Designing an antibody Fv against a lineage-specific thermal regulator protein

The site on this Planctomycetota protein, a lineage-specific thermal regulator, posed a problem of mixed chemistry. A short helical stretch set aromatic and aliphatic side chains among charges of both signs, then ran into a loop with exposed backbone. A binder had to cover the nonpolar parts without stranding polar groups that would otherwise be satisfied by water.

The target sequence was: MSGFDADLWRGSLEMMVLSALADGPKYGYLIQARLKESSGEKLSLQAGTLYPILHRLEASKLVKARWDEGTGRRRKWYELTAAGRKQLTHQVREWHSFVECIRGVLGSAFEPGMNPA

The starting Fv was: VH: EVQLQESGPSLVKPSQTLSLTCSVTGDSRTLYDLSWIRKFPGNKLEYMGYIHKSGNTNYHPSLKSRISITRDTSKNQYYLQLNSVTTEDTATYYCASLWKGVWGAGTTVTVSS VL: DIVLTQSPATLSVTPGDSVSLSCRASQSVQELLHWYQQKSHESPRLLIKYADELESGIPSRFSGSGSGTDFTLSINSVETEDFGMYFCQQLESTPYTFGGGTKLEIK

In silico complex, binder last:
């Protein structure tokens, strides 16, 4: 949880984990790596945060998992289901609408003279 | 895939600014950050910093006061500036995508009177 | 700063020997460690990504293992083209760091 306030991340973590799986199946540590890379080190999910999310997604059938022994050690792959891809699209649309709503509420406070550095 | 190529002067005088360019060709859609690394005589590698796709930068603390990494997205080029160089900045300079493990060919820069 | 310590500094072998190179991190880097080969006057060549994933196009005689703080690069049946420098590199936290290298040379 480095880089941003945890409260800012809370509502987006499932969407971000789903997004990390959009281009194919991954082990948990590869999900962590993808999020660090794509966010410029701003999103460093710890195992204690990531795996509860993955379990919840699996229980909701948005992600499926299987064990893979092809590299000489047993690791759990996670893969986005068709329902998971649909949920990702929905969550991205909802997030976009939320940002536009907040932009309207913030008004001039959101404008360039108030942009974060 | 992605290809990286450094260019710039091979000789810079002390106290001047070292300026290098990294040109990116190939499929750069998943290139999230671009790093600069240098290799000193004696084969020691030092990470200098990166610029992320978002525009955010990260600099090695020892260089923070004199380094600048920028980019021009329209030219698919990235730039390194290192101010106030000394002979200890003599090195081979690389641009790289460290997450992908892809490096440019390197350019040797000598700092000498 | 995470310090990566490679050992041995130099490893002298005959082609056909099998060897192991060590990289130890001063704190956990999880699986976020790459292995590179660098020959004289060349740029680093990625061999192993994320501790144990063989990069496409790299011969299967190369393999990686480890996680956390202790990592190993193994070369089964060294070939003459394998002589050169080997570096580990961590991506756990900035500043990203490299090991001091192991030189693999002909005996």
């Amino acid at each position: 949880m480095s880089g941003f306030d945890a409260d800012l991340w809370r509502g987006s973590l499932e969407m971000m984990v789903l997004s990390a799986l959009a281009d194919g199946p991954k082990y948990g540590y590869l999900i962590q790596a993808r999020l660090k890379e794509s966010s410029g080190e701003k999103l460093s999910l710890q195992a204690g945060t990531l795996y509860p999310i993955l379990h919840r997604l699996e229980a909701s059938k948005l992600v499926k998992a299987r064990w893979d022994e092809g590299t000489g050690r047993r690791r759990k792959w996670y893969e986005l289901t068709a329902a998971g891809r649909k949920q990702l699209t929905h969550q991205v649309r909802e997030w976009h609408s939320f940002v536009e709503c907040i932009r309207g509420v913030l008004g001039s406070a959101f404008e360039p003279g108030m942009n974060p550095a | 895939e992605v290809q990286l190529q450094e260019s710039g002067p091979s000789l810079v005088k002390p106290s001047q600014t070292l300026s290098l360019t990294c040109s990116v060709t190939g499929d750069s859609r998943t290139l999230y950050d671009l790093s600069w690394i240098r290799k000193f005589p004696g084969n020691k590698l030092e990470y200098m910093g990166y610029i992320h796709k978002s525009g955010n930068t990260n600099y090695h603390p020892s260089l923070k006061s004199r380094i600048s990494i920028t980019r021009d997205t329209s030219k698919n080029q990235y730039y390194l500036q290192l101010n106030s160089v000394t002979t200890e900045d003599t090195a081979t300079y690389y641009c790289a995508s460290l997450w992908k493990g892809v490096w440019g060919a390197g350019t040797t820069v000598t700092v000498s009177s | 700063d995470i310090v990566l310590t490679q050992s041995p500094a130099t490893l002298s072998v005959t082609p056909g020997d099998s060897v192991s190179l060590s990289c130890r991190a001063s704190q956990s880097v999880q699986e976020l460690l790459h292995w590179y080969q660098q020959k004289s006057h060349e740029s680093p060549r990625l061999l192993i990504k994320y501790a144990d994933e063989l990069e496409s196009g790299i011969p299967s005689r190369f393999s990686g293992s480890g996680s956390g703080t202790d990592f190993t690069l193994s070369i089964n049946s060294v070939e003459t083209e394998d002589f050169g420098m080997y570096f580990c590199q961590q991506l756990e936290s900035t500043p990203y760091t490299f090991g001091g290298g192991t030189k693999l040379e002909i005996k």

Every structure described here was computed, and each gain, loss or tie is likewise an estimate from calculation, with no measurement behind it. Numbering runs sequentially along each chain, not by an antibody scheme. Binder residues are marked heavy or light, and all others belong to the target. Each variant was made from the best design so far, called the parent sequence.

In the starting model, the light chain faced the target's helical Y29, L30, A33 and K36 and reached across to R73 and R75. The heavy chain covered the end of the helix, around E37 and S38, and both chains met the loop holding G40 and E41.

The first swap was light E31K, in CDR-L1, where the glutamate had rested against the target's Y29. Against the parent sequence, this variant won on predicted affinity and was carried forward. The lysine kept that packing, light K31 and light L32 both made backbone hydrogen bonds to Y29, and heavy Y32 picked up R34. Charge hardly explained the gain, since the lysine sat near the positive R73 and R75. More likely, the loop settled better against Y29, enough to outweigh the repulsion.

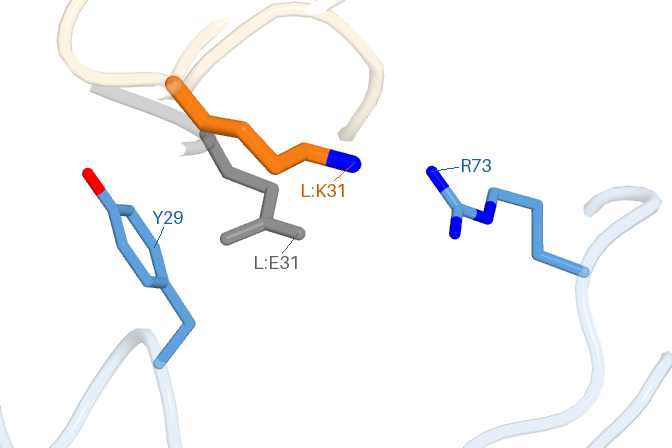
Light E31K near target Y29 and R73, with the old side chain in gray, the new one in orange and target residues in blue. Each close-up shows one of several predicted models, with close polar atoms joined by dashes; a bond that most other predictions lack is treated as absent in the text.

Heavy N56D changed a CDR-H2 asparagine that only grazed the target's K42. Taken on its own, the swap appeared binding-neutral in the model, and the parent sequence stayed. The aspartate did form a salt bridge with K42. An ion pair at the edge of an interface competes with water, however, and this one may have earned little more than it cost.

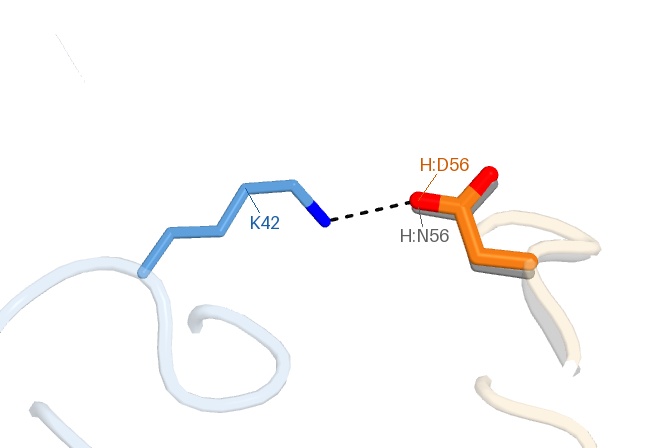
Heavy N56D beside target K42.

Heavy Y32L replaced a CDR-H1 tyrosine that lay against the target's R34, E37 and S38. Following this swap, the binder was predicted to bind far more weakly, and the variant was dropped. It could not be placed reliably on the target, so there were no new contacts to read. The interface at this stage may have been sensitive to what filled this spot, but that alone did not establish a need for an aromatic ring.

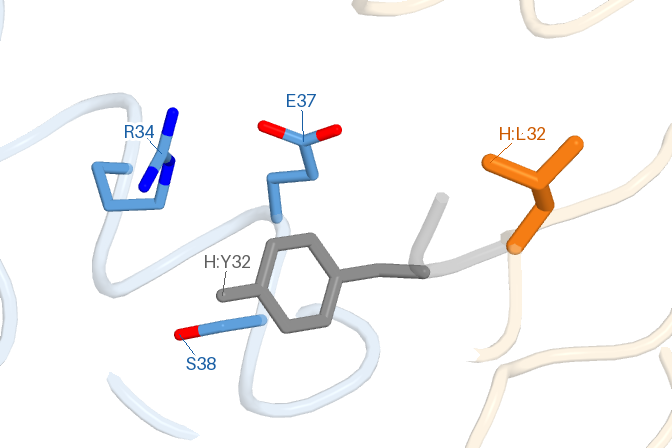
Heavy Y32L, laid onto the parent's pose, with target R34, E37 and S38.

Heavy T30S removed a methyl group from a CDR-H1 residue that brushed the target's D23 and E37. The variant tied with the parent sequence on predicted affinity and was not kept. The serine had no lasting contact, and heavy D33 no longer sat close to the like-charged E37. Neither change registered in the outcome, which suggested that the threonine contributed little.

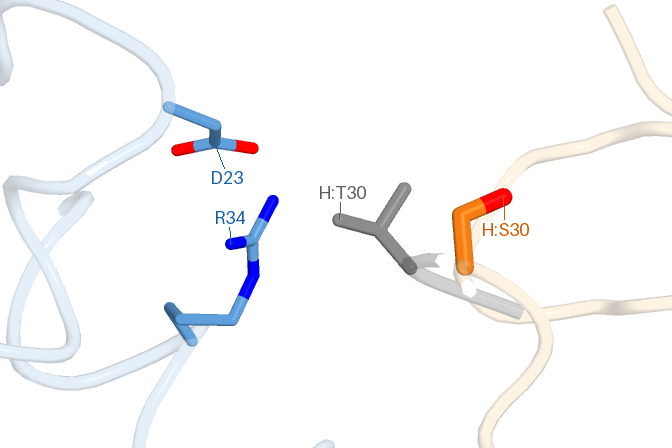
Heavy T30S with target D23 and R34.

Light Q30S shortened a CDR-L1 glutamine that had only a glancing contact with the target's Y29. By itself, it appeared neutral for predicted binding, leaving the parent sequence in place. The serine touched Y29 just as lightly, and light K31 was no longer close to R73. The longer side chain had probably been doing little that a short one could not.

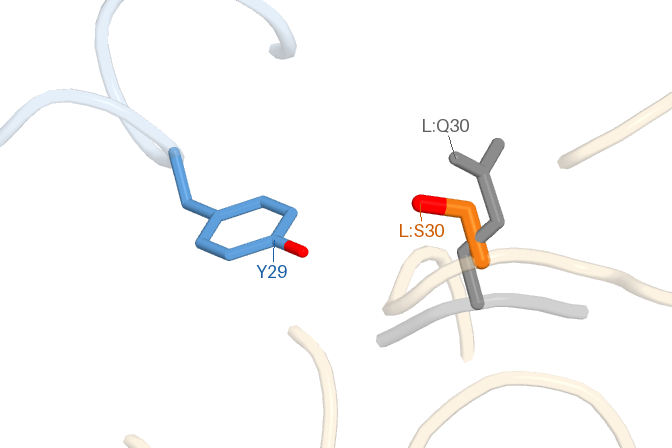
Light Q30S beside target Y29.

Heavy Y32N returned to the tyrosine that covered the target's R34, E37 and S38. After this swap, the binder was expected to bind about as strongly as before, so the tyrosine stayed. The asparagine packed against E37 and hydrogen-bonded to it, while heavy K100 gained a salt bridge to the same glutamate. These polar contacts plausibly made up for the lost ring, a compensation that a leucine side chain could not offer directly.

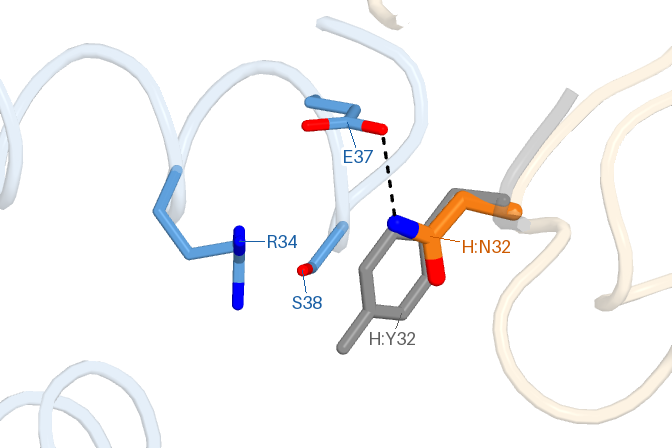
Heavy Y32N with target R34, E37 and S38.

Light D52S removed a CDR-L2 aspartate that formed salt bridges with the target's R73 and R75. Set against the parent sequence, the variant came out level on predicted affinity and was not adopted. The serine found no steady partner, but neighboring light E53 took up a salt bridge with R75, and light K31 lost its proximity to R73. A second acid standing in for the first may explain why the loss was tolerated.

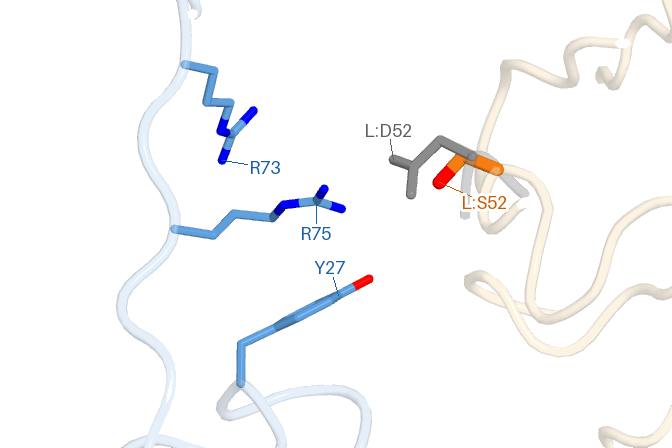
Light D52S with target Y27, R73 and R75.

Heavy Y32K put a positive charge where the tyrosine met the target's R34, E37 and S38. Taken alone, it appeared to disfavor binding strongly in the calculation, and it was discarded. No dependable bound arrangement emerged. A lysine might look like a natural partner for E37, but R34 was also close, and a flexible charged chain may have suited that mixed surface poorly. Without a pose, this remained a guess.

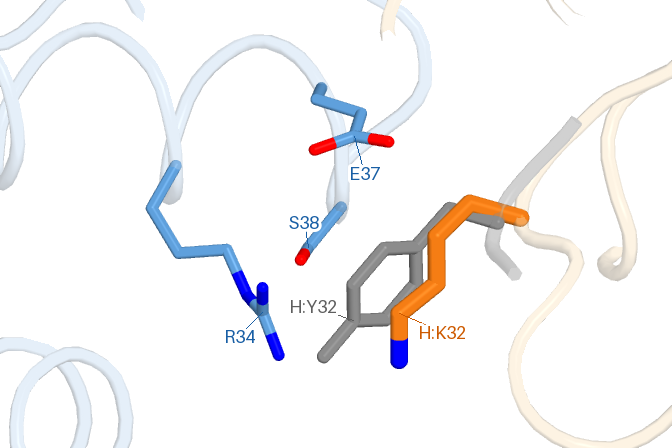
Heavy Y32K with target R34, E37 and S38.

Heavy W99Y changed the CDR-H3 tryptophan that lay across the target's A33, K36 and E37. With this swap, predicted binding was about as strong as before, and the parent sequence was retained. The tyrosine covered the same residues and added a hydrogen bond to E41. Light L91 gained a backbone hydrogen bond to K36, while light L32 lost its bond and packing with Y29. Either ring seemed able to cover this face of the helix, with the other changes roughly cancelling.

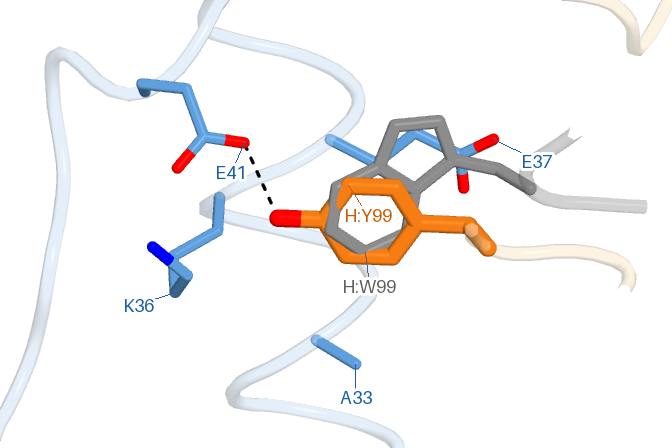
Heavy W99Y with target A33, K36, E37 and E41.

Light E53I replaced a CDR-L2 glutamate that hydrogen-bonded to the target's Y27. The variant beat the parent sequence on predicted affinity and became the new parent. The isoleucine gave up that bond and packed against L30, and light K31 was no longer near R73. Covering a leucine with another nonpolar side chain releases water without burying a charge, which was probably worth more than the glutamate's hydrogen bond.

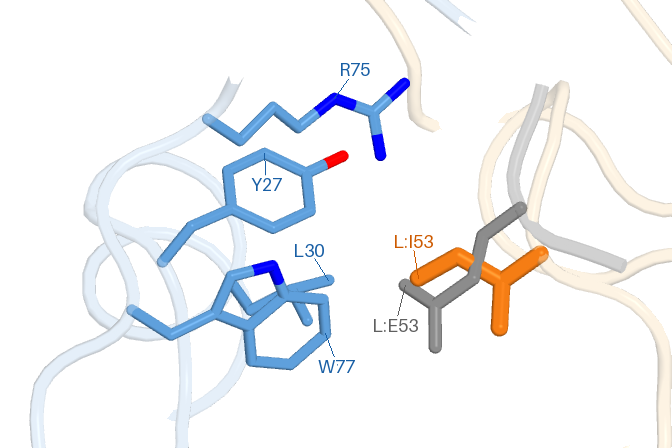
Light E53I with target Y27, L30, R75 and W77.

Heavy W99N put a small amide in place of the tryptophan covering the target's A33, K36 and E37. On its own, this swap appeared very unfavorable for predicted binding and was rejected. The model found no trustworthy placement for the binder. Since tyrosine had been tolerated here, the likely requirement was a broad ring that could lie over the alanine and the methylene groups of the lysine and glutamate.

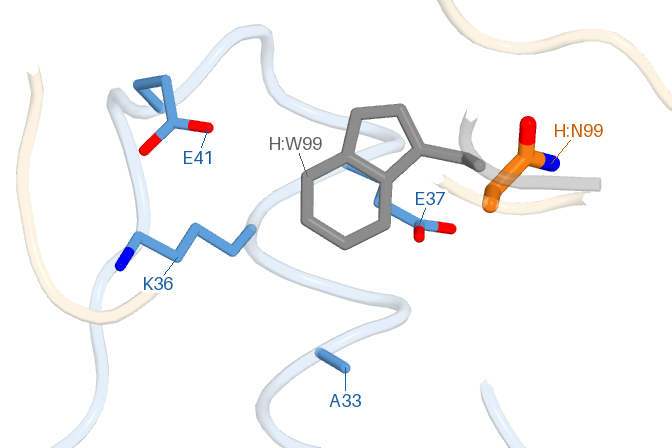
Heavy W99N with target A33, K36, E37 and E41.

Heavy D33Y changed a CDR-H1 aspartate that sat near the target's E37, acid beside acid. Following the swap, the binder was predicted to bind more strongly, and this variant became the parent sequence. The tyrosine packed against E37, G40 and E41 and hydrogen-bonded to both the backbone and side chain of E41. Heavy W99 shifted its contact from A33 to E41. The swap probably helped both by removing a repulsion and by laying a ring against the loop, where glycine left room for a close approach.

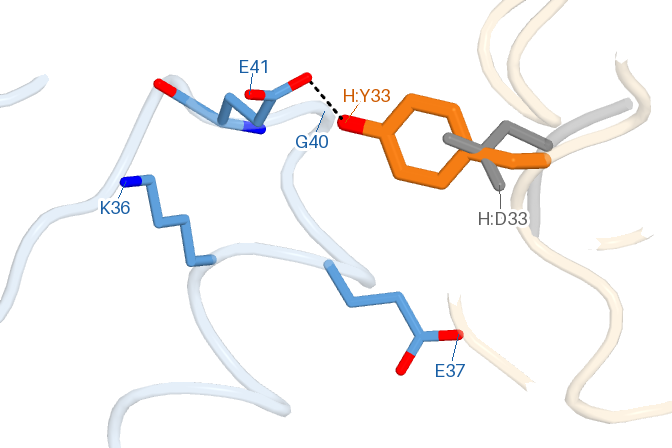
Heavy D33Y with target K36, E37, G40 and E41.

Heavy N56S revisited the asparagine that just reached the target's K42. Compared with the parent sequence, the variant tied on predicted affinity and was set aside. The serine made no persistent contact. With asparagine, aspartate and serine all faring alike, this position seemed to matter little, whether or not it engaged K42.

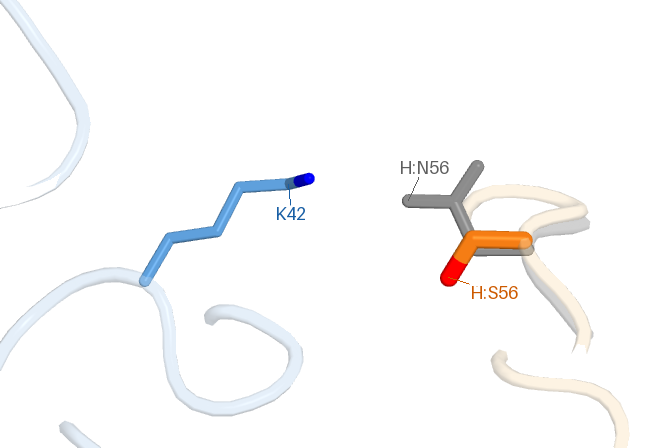
Heavy N56S beside target K42.

Light L32I moved the branch point of a CDR-L1 side chain that packed against the target's Y29. In isolation, it appeared to disfavor modelled binding, so the leucine stayed. The isoleucine packed against K36 instead, and light Y50 picked up contact with Y29. As the two residues are isomers, shape was the likely cause: branching closer to the backbone may have spoiled the fit against Y29.

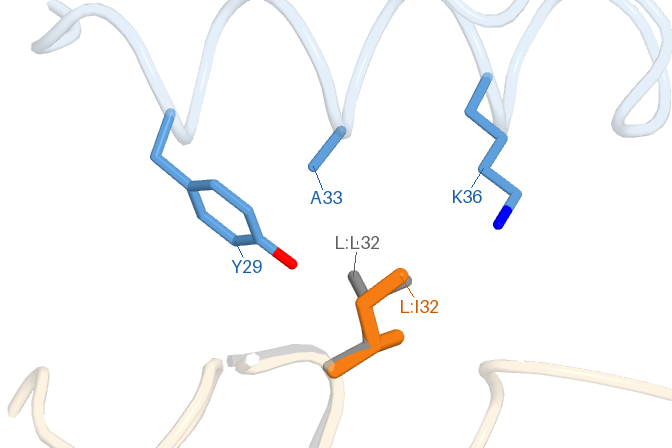
Light L32I with target Y29, A33 and K36.

Heavy H52T replaced a CDR-H2 histidine that hydrogen-bonded to the backbone of the target's E37, S38 and G40 and packed against G40. After this swap, the binder was expected to bind far more weakly, and the variant was abandoned. It yielded no credible pose. The end of a helix exposes carbonyls that lack their usual partners, and threonine was probably too short to reach them as the histidine had.

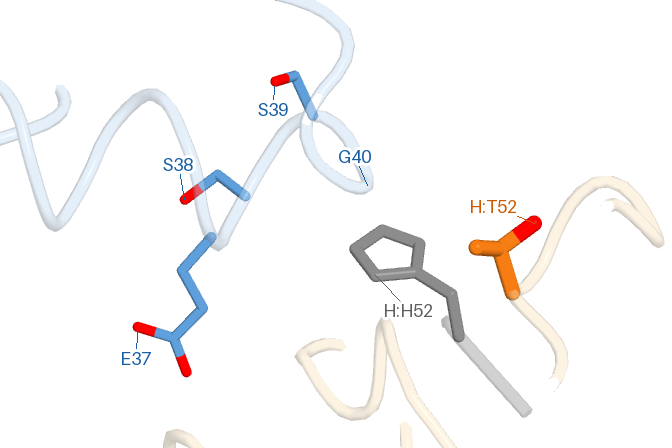
Heavy H52T with target E37, S38, S39 and G40.

Heavy Y32L was then tried in the current parent sequence, where the tyrosine packed against the target's E37 and S38. This variant tied with its parent on predicted affinity, and the tyrosine was retained. The leucine packed against the same residues, although the identical swap had earlier been very costly. Light E53I and heavy D33Y had both been added since. The neighboring heavy Y33 may have steadied this region enough to make the ring dispensable, though no variant separated the two additions.

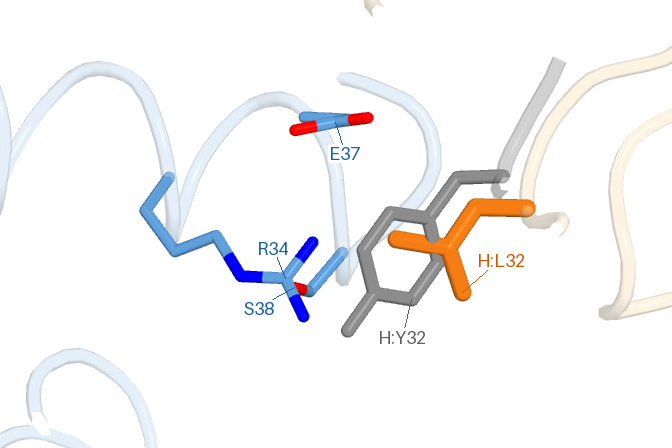
Heavy Y32L with target R34, E37 and S38.

The best design overall carried light E31K/E53I and heavy D33Y. Its predicted binding was far better than that of the starting Fv, although the modelled interface was only moderately certain.

Its sequence was: VH: EVQLQESGPSLVKPSQTLSLTCSVTGDSRTLYYLSWIRKFPGNKLEYMGYIHKSGNTNYHPSLKSRISITRDTSKNQYYLQLNSVTTEDTATYYCASLWKGVWGAGTTVTVSS VL: DIVLTQSPATLSVTPGDSVSLSCRASQSVQKLLHWYQQKSHESPRLLIKYADILESGIPSRFSGSGSGTDFTLSINSVETEDFGMYFCQQLESTPYTFGGGTKLEIK

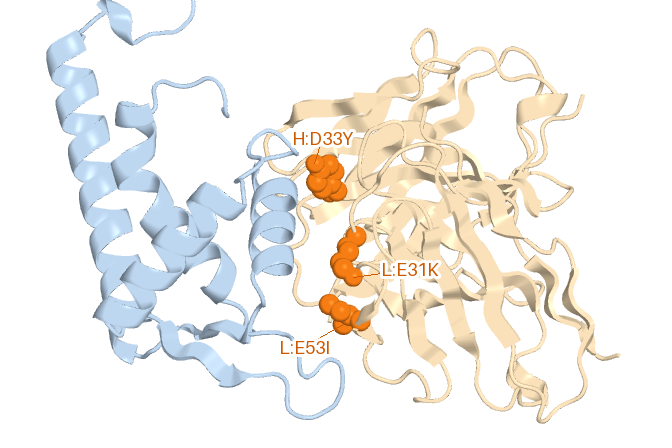
The final complex, with the target in pale blue, the binder in pale orange and the side chains that differ from the start as orange spheres.

The predictions favored a binder that gripped the end of the target's helix and the following loop with rings. That meant histidine at heavy 52 for the backbone of E37, S38 and G40, tyrosine at heavy 33 for E37, G40 and E41, and tryptophan or tyrosine at heavy 99 across K36 and E37. At the other end of the helix, they favored close packing on Y29 and L30, with lysine at light 31, leucine at light 32 and isoleucine at light 53. Light Y50 on L30 and A33, light E92 on K36 and light Y96 on E41 also lined the interface but were never varied.

Heavy 30, heavy 56 and light 30 tolerated the small polar residues tried, and making or removing a peripheral salt bridge changed little. Heavy 32 depended on its context, with tyrosine the safest choice. The predictions argued against small residues at heavy 52 or 99, lysine at heavy 32, isoleucine at light 32, and acidic side chains at heavy 33, light 31 or light 53.